Replacements in a nanobody against a DUF4183 domain-containing protein from Bacillales

The surface covered by the binder is a mixed one: strands offering greasy and polar side chains side by side, a neighbouring loop with a positive charge, a histidine at one edge and a short stretch of helix at another. The target is a DUF4183 domain-containing protein from Bacillales, and the binder is a nanobody, whose three CDR loops make most of the contact. All structures and binding effects reported here were computed; none were measured.

Target sequence: MENMFSSKKASFIPQPFLSLPKAQCGPKRLFIHPQQVDALTFYTLSDGQKRVYASIDALHGHGTNIILNPDEVSYMNLFINGILQSKQSYDVINGQLVIHTEDVPIKGTPIILQMLSIR
Starting binder sequence: QVQLVESGGGLVQTGDSLRLSCAASGRTDYILNMGWFRQAPGKERELVAAIMVAGGTTYYADFAKGRFTISRDNAKNMLYLRMSSLKPEDTAVYYCAAEGVPPRSSGGKTEDYWGQGTQVTVSS

In silico complex, binder last:
Amino acid sequence: MENMFSSKKASFIPQPFLSLPKAQCGPKRLFIHPQQVDALTFYTLSDGQKRVYASIDALHGHGTNIILNPDEVSYMNLFINGILQSKQSYDVINGQLVIHTEDVPIKGTPIILQMLSIR
Amino acid sequence: QVQLVESGGGLVQTGDSLRLSCAASGRTDYILNMGWFRQAPGKERELVAAIMVAGGTTYYADFAKGRFTISRDNAKNMLYLRMSSLKPEDTAVYYCAAEGVPPRSSGGKTEDYWGQGTQVTVSS
């Protein structure tokens, strides 16, 4: 079965490299084109009880209403009350953000999922 | 861990309605999806309907569309399946199922939890 034999997702790390621009304009070019980064940011507020959030939970007027899955982006960051969380403290599965923090964040605490695509 | 207990099965007549219930307990705050599956004798288990806990999005197998309704009471951690216009071919053991995440991140892996099943028999 596929799930029994799944490997770690291979990193499509487009190596974000930014070399120094070539100092001269002319026939020789050393500048490497910078990689483009698209960012989507999902904002919500904790209700003090639930750990699973979906697009319906989006804070209106802030960021996006969309939660992308890990295989749709290059990288994700989760912030709770402005504090960056470790990767072990959450999952995103089928458009659902799951918070694994020891305690559920206090009601009203901002929860922010940043979803980055590097191309 | 999540425990699931089904109820509401029984013997009914063709054309009747029946509501199945499923009580979820344990680590229910990590449940992503819940659903109903069924298995008739000699057949493989098949999805009947599913619901995402966050947001309430539903899915129905083709045979269930228009006749069956899945719903969930978040406060009580209850899942329901209302079955109407029942036919003899709906005779099966119906299972409540849940897909959840372990308490610690496992890189997106989920766990499946199953109830013991409840028999629904639809007579002519």
């Amino acid at each position: 079965m596929e799930n029994m034999f799944s490997s770690k997702k291979a990193s499509f790390i487009p190596q974000p490299f930014l070399s120094l621009p070539k100092a001269q304009c002319g026939p020789k070019r050393l500048f490497i084109h910078p990689q483009q980064v698209d960012a989507l940011t999902f904002y919500t507020l904790s209700d003090g009880q639930k750990r699973v959030y979906a697009s319906i939970d989006a804070l209106h007027g802030h960021g996006t209403n969309i939660i992308l899955n890990p295989d749709e982006v290059s990288y994700m960051n989760l912030f709770i009350n402005g504090i960056l969380q470790s990767k072990q403290s959450y999952d995103v599965i089928n458009g659902q953000l799951v918070i694994h923090t020891e305690d559920v964040p206090i009601k009203g605490t901002p929860i922010i999922l940043q979803m980055l695509s590097i191309r | 861990q999540v425990q699931l207990v089904e109820s509401g099965g029984g013997l009914v007549q063709t054309g009747d309605s029946l509501r199945l219930s499923c009580a979820a307990s344990g680590r229910t705050d990590y449940i992503l999806n819940m659903g109903w599956f069924r298995q008739a004798p000699g057949k493989e288990r098949e999805l009947v309907a599913a619901i995402m806990v966050a947001g309430g999005t539903t899915y129905y197998a083709d045979f269930a569309k228009g006749r069956f309704t899945i719903s969930r009471d978040n406060a009580k951690n209850m899942l329901y399946l209302r079955m109407s216009s029942l036919k003899p071919e709906d005779t099966a053991v119906y299972y409540c199922a849940a897909e959840g995440v372990p308490p610690r991140s496992s890189g997106g892996k989920t766990e499946d939890y199953w109830g013991q099943g409840t028999q629904v028999t639809v007579s002519s």

Numbering is sequential along each chain. In the starting model, binder CDR1 residues D29 and Y30 met target R51, and L32 sat on target V52, I93 and Q96. In CDR2, M52 and A54 lay against Q96 and the V52–A54 loop. CDR3 ran along target H100, D91, Q88 and I93.

Trial 1. Three replacements were made together: L to Y at position 32 (CDR1), S to K at position 105 and G to R at position 108 (both CDR3). L32 had packed against target V52, I93 and Q96; S105 had touched Q88 and hydrogen-bonded to D91; the backbone of G108 had also bonded to D91. Swapping them in was predicted to leave a weaker binder of the target, so the starting design stayed the best design so far. Y32 kept only I93 and a backbone bond to Q96, while K105 and R108 held no steady contact. The lost contacts may explain the result, but the three effects cannot be separated.

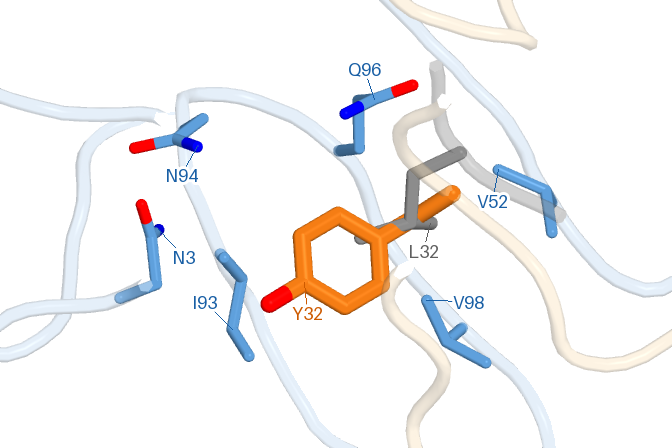
L to Y at position 32, with the old side chain gray, the new one orange and target residues N3, V52, I93, N94, Q96 and V98 blue. In every panel, a dashed line is a polar contact in that particular model; the text follows the consensus of the predictions, so the two can differ.

Trial 2. R to G at position 104 was made alone in CDR3, where R104 had only grazed target H100. Incorporating it was predicted to reduce affinity, and the best design so far was unchanged. G104 touched nothing, and the neighbouring backbone bonds from P102 and P103 to H100 disappeared, although G107 gained one to D91. Removing a long, charged side chain probably let this part of the loop resettle.

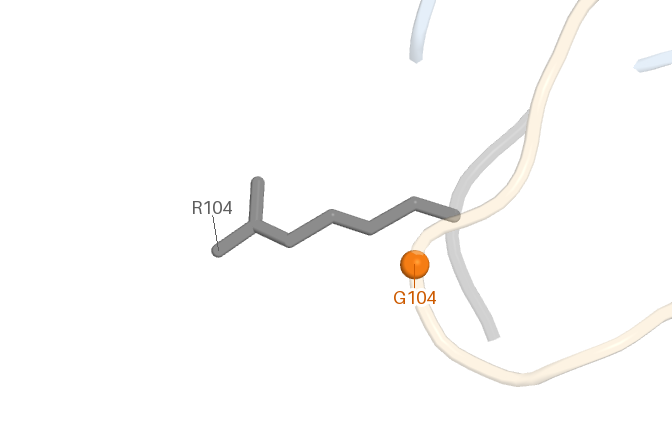
R to G at position 104, with the old binder laid onto the new pose; no target residue is close enough to be drawn.

Trial 3. V to P at position 53 and G to A at position 55 (CDR2) were combined with V to W at position 101 (CDR3). V53 and G55 had made only marginal contact with target Q96 and I56, whereas V101 had packed on V98 and H100. With all three made, binding was predicted to be far poorer, and the set was dropped. The model settled on no reliable pose, so the new contacts cannot be read. The bulk of W101 may have been hard to fit, but no single replacement can be blamed.

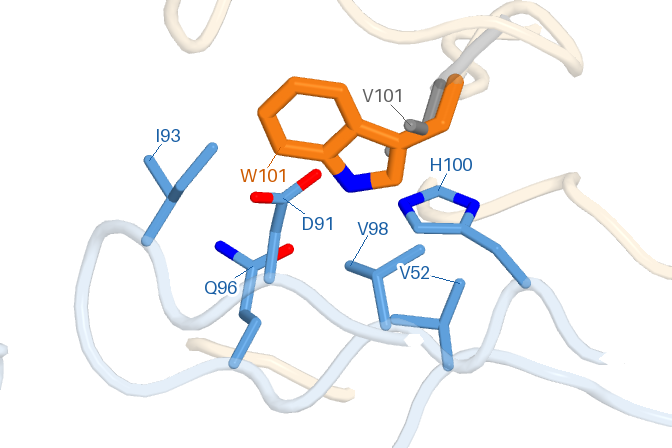
V to W at position 101, with target residues V52, D91, I93, Q96, V98 and H100.

Trial 4. L to Q at position 32 was made alone, at the CDR1 residue that had packed on target V52, I93 and Q96. Once it was introduced, the binder became a much weaker one by prediction, and L32 was retained. The modelled complex was too uncertain to show new contacts. A polar amide is probably a poor substitute for a greasy side chain beside V52 and I93.

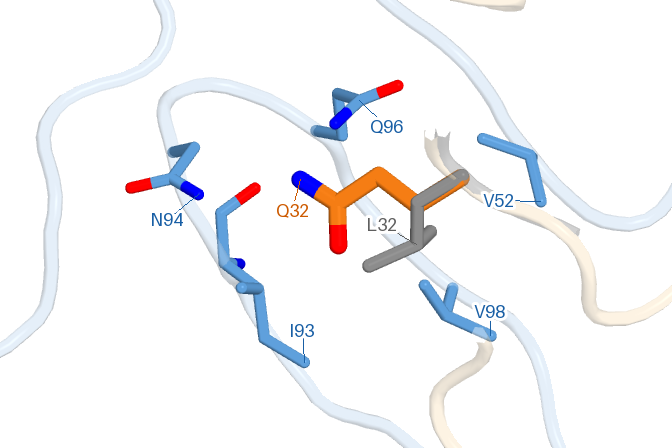
L to Q at position 32, the variant laid onto the earlier design's pose, with target residues V52, I93, N94, Q96 and V98.

Trial 5. A to F at position 54 was made in CDR2, where the small A54 had rested on target V52 and A54. Bearing this replacement, the binder was predicted to bind the target far less strongly, and it was not kept. Again no dependable pose emerged. The likeliest reason is size: a large ring had to go where a methyl group had been.

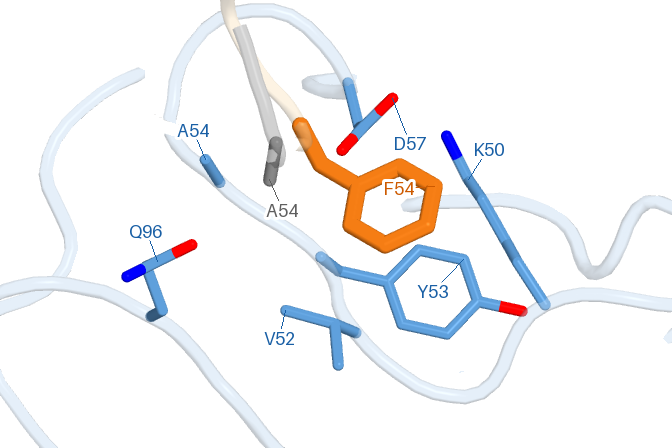
A to F at position 54, with target residues K50, V52, Y53, A54, D57 and Q96.

Trial 6. S to A at position 105 was made alone in CDR3, removing the hydroxyl that had bonded to target D91 from a residue that also packed on Q88. For binding to the target, the replacement was predicted to be neutral, and the best design so far stayed as it was. A105 made no steady contact, but the backbone of G107 picked up a bond to D91, which may have compensated.

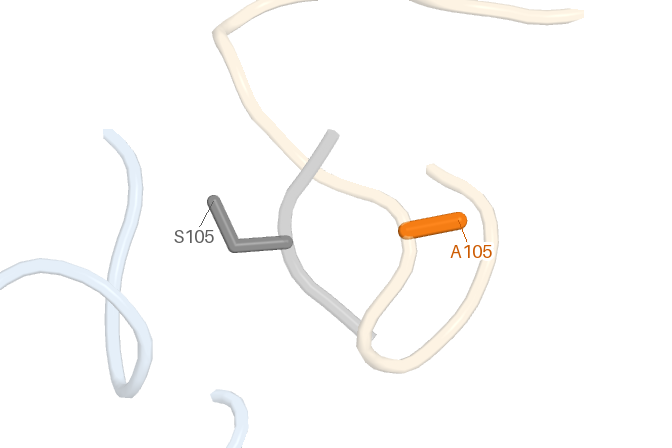
S to A at position 105, with the old binder laid onto the new pose; no target residue is close enough to be drawn.

Trial 7. S to F at position 105 tested an aromatic ring in the same place, against the same starting contacts with target Q88 and D91. Swapping it in was predicted to leave an equally good binder, and it was not carried forward. F105 packed on Q88 and D91, but the backbone bonds from P102 and P103 to H100 were lost, with one from R104 gained. Binder R27 also came near target R51, a pairing of like charges. The added ring contact may have been offset by these changes.

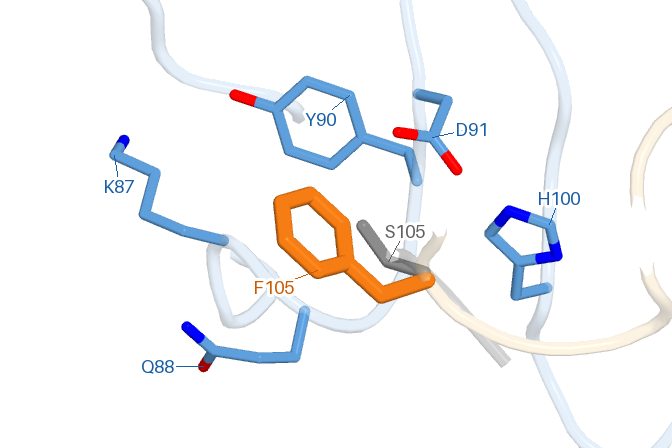
S to F at position 105, with target residues K87, Q88, Y90, D91 and H100.

Trial 8. N to Y at position 33 was made alone in CDR1, where N33 had only brushed target N94 and Q96. Incorporating it was predicted to boost affinity, and the variant became the best design so far. Y33 formed a hydrogen bond to Q96, at the cost of the contact between binder A54 and target A54. A longer side chain with both a ring and a hydroxyl probably uses this spot better.

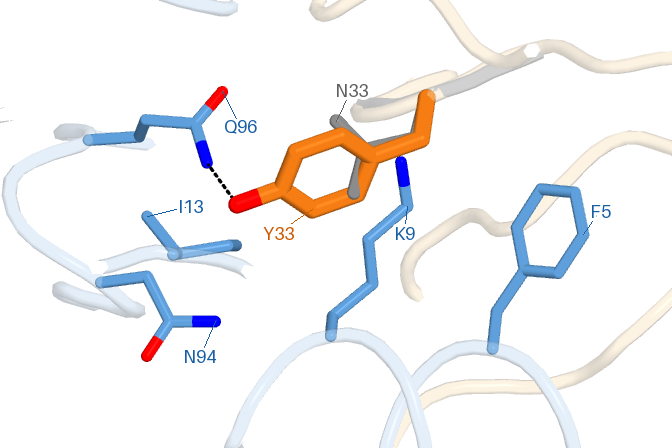
N to Y at position 33, with the old binder laid onto the new pose and target residues F5, K9, I13, N94 and Q96.

Trial 9. D to Q at position 29 was made on that design. D29, in CDR1, had packed on target R51 and formed a salt bridge with it. With the replacement made, binding was predicted to be better, and Q29 was carried forward. Q29 still packed on R51 and hydrogen-bonded to the backbone of Q49. The contacts do not fully explain why this outweighed a lost salt bridge.

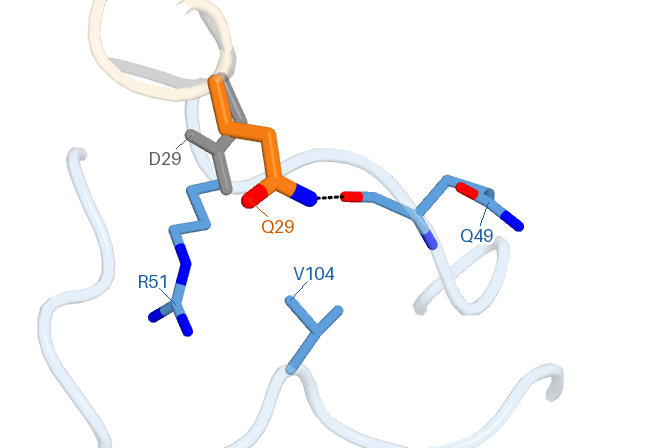
D to Q at position 29, with target residues Q49, R51 and V104.

Trial 10. Y to T at position 30 and Y to F at position 33 (CDR1) were joined by G to V at position 107 (CDR3). Y30 had bonded to target R51 and packed on R51, V98 and H100; Y33 had packed on F5 and bonded to Q96; the backbone of G107 had bonded to D91. Once the three were introduced, the binder became a much weaker one by prediction, and the previous design was kept. No trustworthy pose was produced. Losing the ring at position 30 and the hydroxyl at position 33 may both have hurt, but the trial cannot apportion the loss.

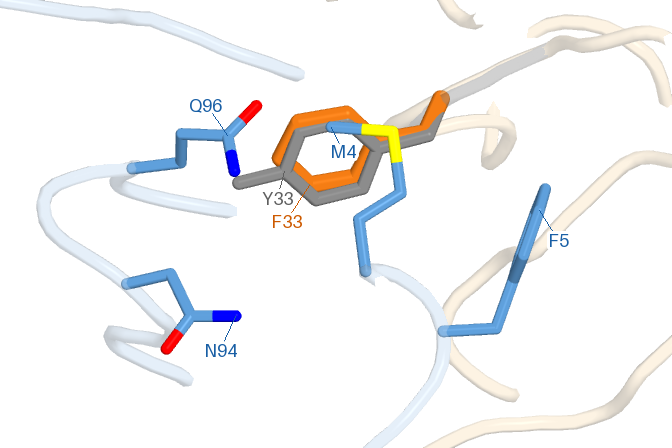
Y to F at position 33, the variant laid onto the earlier design's pose, with target residues M4, F5, N94 and Q96.

Trial 11. T to L at position 110 was made alone near the end of CDR3, where T110 had packed on target I93. Bearing it, the binder was predicted to bind the target far less strongly, and T110 stayed. L110 still packed on I93 and Y33 gained a bond to N94, but the bond from S105 to D91 was lost. Since removing that bond had been harmless in Trial 6, the contacts do not account for so large a drop.

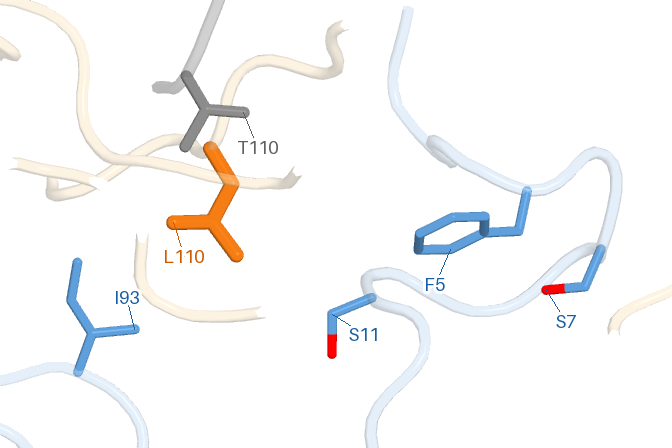
T to L at position 110, with target residues F5, S7, S11 and I93.

Trial 12. Q to S at position 29 (CDR1), G to S at position 55 (CDR2) and G to A at position 100 (CDR3) were made together. Q29 had bonded to the backbone of target Q49 and packed on R51, G55 had grazed I56, and G100 had touched nothing steadily. For binding to the target, the set was predicted to be neutral, and it was not adopted. S29 kept R51 but lost the bond to Q49, S55 brushed A54 and I56, A100 remained without contact, and binder A54 regained target V52. That last contact may have offset the lost bond.

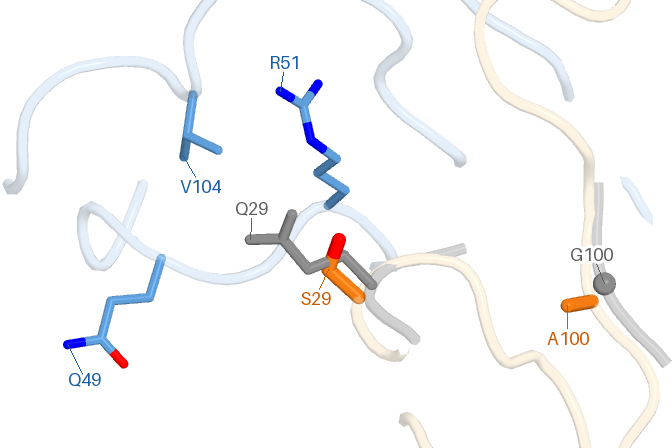
Q to S at position 29 and G to A at position 100, with target residues Q49, R51 and V104.

Trial 13. G to S at position 55 (CDR2) was combined with P to G at position 102 and S to Y at position 105 (CDR3). G55 had grazed target I56; the backbone of P102 had bonded to H100; S105 had packed on Q88 and bonded to D91 and the backbone of Y90. Swapping in all three was predicted to leave a stronger binder of the target, and the variant became the best design so far. Y105 packed on Q88, Y90 and D91, G102 kept its backbone bond, S55 brushed A54 and I56, and S106 gained a bond to D91. The broader aromatic contact is a plausible contributor, though the trial does not isolate it.

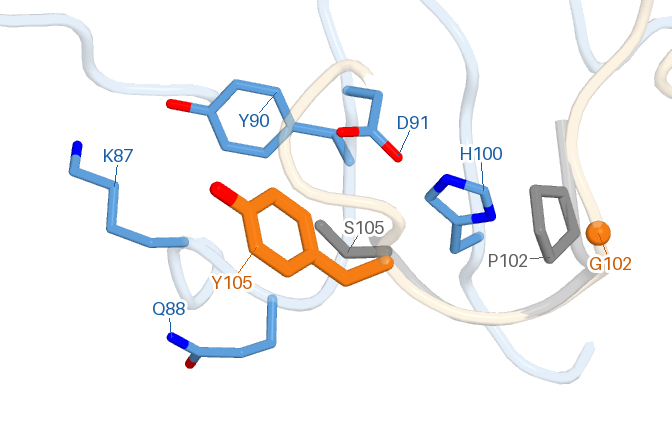
S to Y at position 105 and P to G at position 102, with target residues K87, Q88, Y90, D91 and H100.

Trial 14. Three CDR3 replacements were made together: E to I at position 99, R to N at position 104 and K to M at position 109. E99 had packed on target F5, R104 had grazed D91 and H100, and K109 had held no steady contact. Incorporating them was predicted to reduce affinity greatly, and none was kept. The model gave no pose firm enough to interpret. All three removed a charge, which may matter, but their separate effects remain unknown.

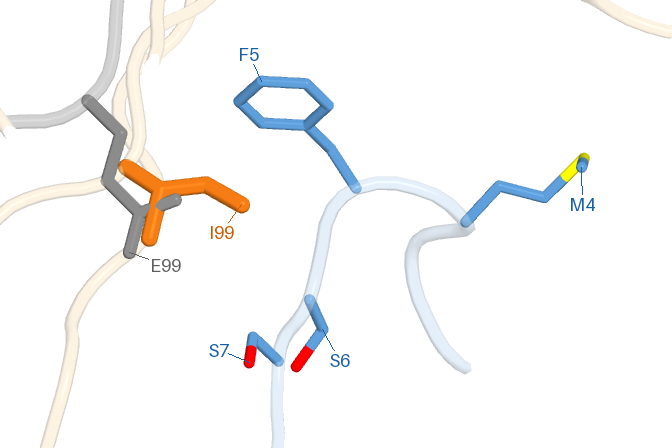
E to I at position 99, with target residues M4, F5, S6 and S7.

Trial 15. L to F at position 32 and G to S at position 35 (CDR1) were combined with Y to Q at position 59 (CDR2). L32 had packed on target V52, I93 and Q96, G35 had grazed F5, and Y59 had made no steady contact. With these made, binding was predicted to be far poorer, and the best design so far stood. F32 kept its old partners and added V98, but Y33 lost its bond to Q96, V101 its packing on V98 and G102 its backbone bond to H100. The bulkier ring may have disturbed its neighbours, though the other two replacements could have contributed.

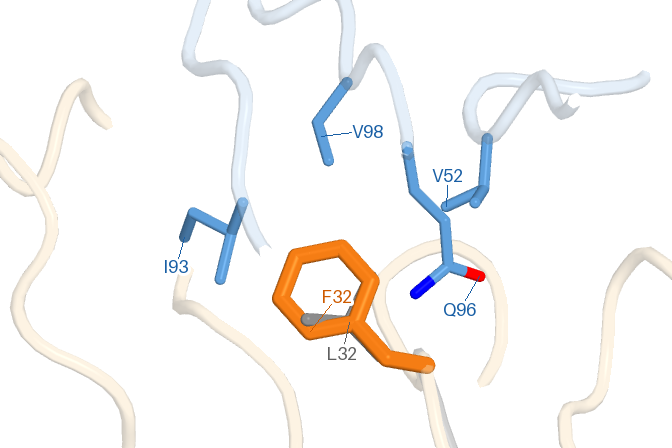
L to F at position 32, with target residues V52, I93, Q96 and V98.

Trial 16. Q to P at position 29 (CDR1) was joined by E to V at position 99 and R to K at position 104 (CDR3). Q29 had bonded to the backbone of target Q49 and packed on R51, E99 had packed on F5, and R104 had grazed D91 and H100. Once they were introduced, the binder became a much weaker one by prediction, and the set was rejected. The pose shifted: P29 only brushed R51 and V52, V99 lost F5, and so did Y33, while K104 kept the marginal contacts of R104. Proline cannot replace the side-chain bond of Q29, which may be part of the cause.

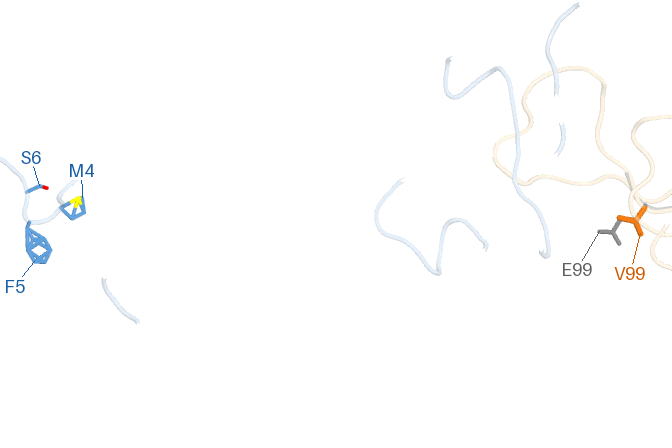
E to V at position 99, with target residues M4, F5 and S6.

The overall best was the design from Trial 13, which carries Y33, Q29, S55, G102 and Y105. It was predicted to bind far more strongly than the starting design, with a confidently modelled interface.

Final binder sequence: QVQLVESGGGLVQTGDSLRLSCAASGRTQYILYMGWFRQAPGKERELVAAIMVASGTTYYADFAKGRFTISRDNAKNMLYLRMSSLKPEDTAVYYCAAEGVGPRYSGGKTEDYWGQGTQVTVSS

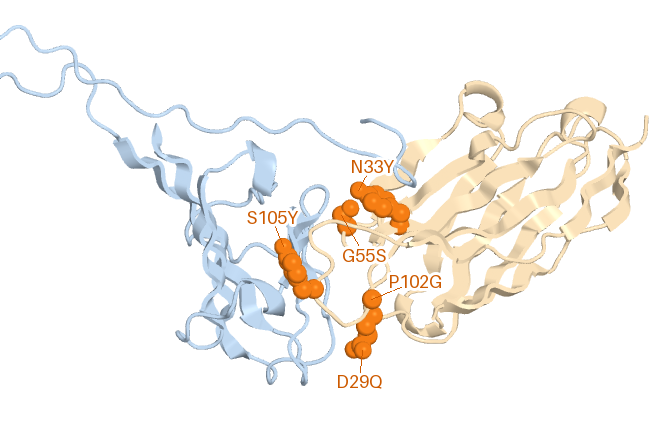
The whole final complex, with the target pale blue, the binder pale orange and the side chains that differ from the start shown as orange spheres.

What this target wants from a binder, as far as the predictions go, is a greasy centre framed by polar and aromatic contacts. Against target V52, I93 and Q96, they favor leucine at position 32: glutamine alone was far worse, and tyrosine and phenylalanine fared poorly in mixed sets. Position 33 favors tyrosine, which reaches F5 and Q96. Beside R51, position 29 favors glutamine over aspartate, so a negative charge is not required there; serine was tolerated in a mixed set. Y30 is worth keeping for its contacts with R51, V98 and H100, although its loss was never tested alone.

Position 54 calls for a small side chain, and phenylalanine should be avoided. Position 110 favors threonine over leucine, for reasons the contacts leave unclear. Position 105 is forgiving: alanine and phenylalanine were each neutral alone, tyrosine belonged to a successful set, and lysine to a poorer one. Arginine at position 104 is better kept, since glycine alone weakened predicted binding. Glutamate at position 99, which packs on F5, also looks worth keeping, but isoleucine and valine were tried there only alongside other replacements. Finally, the backbone bonds from CDR3 to H100 and D91 recur in the best design, so replacements that might disturb that loop deserve caution.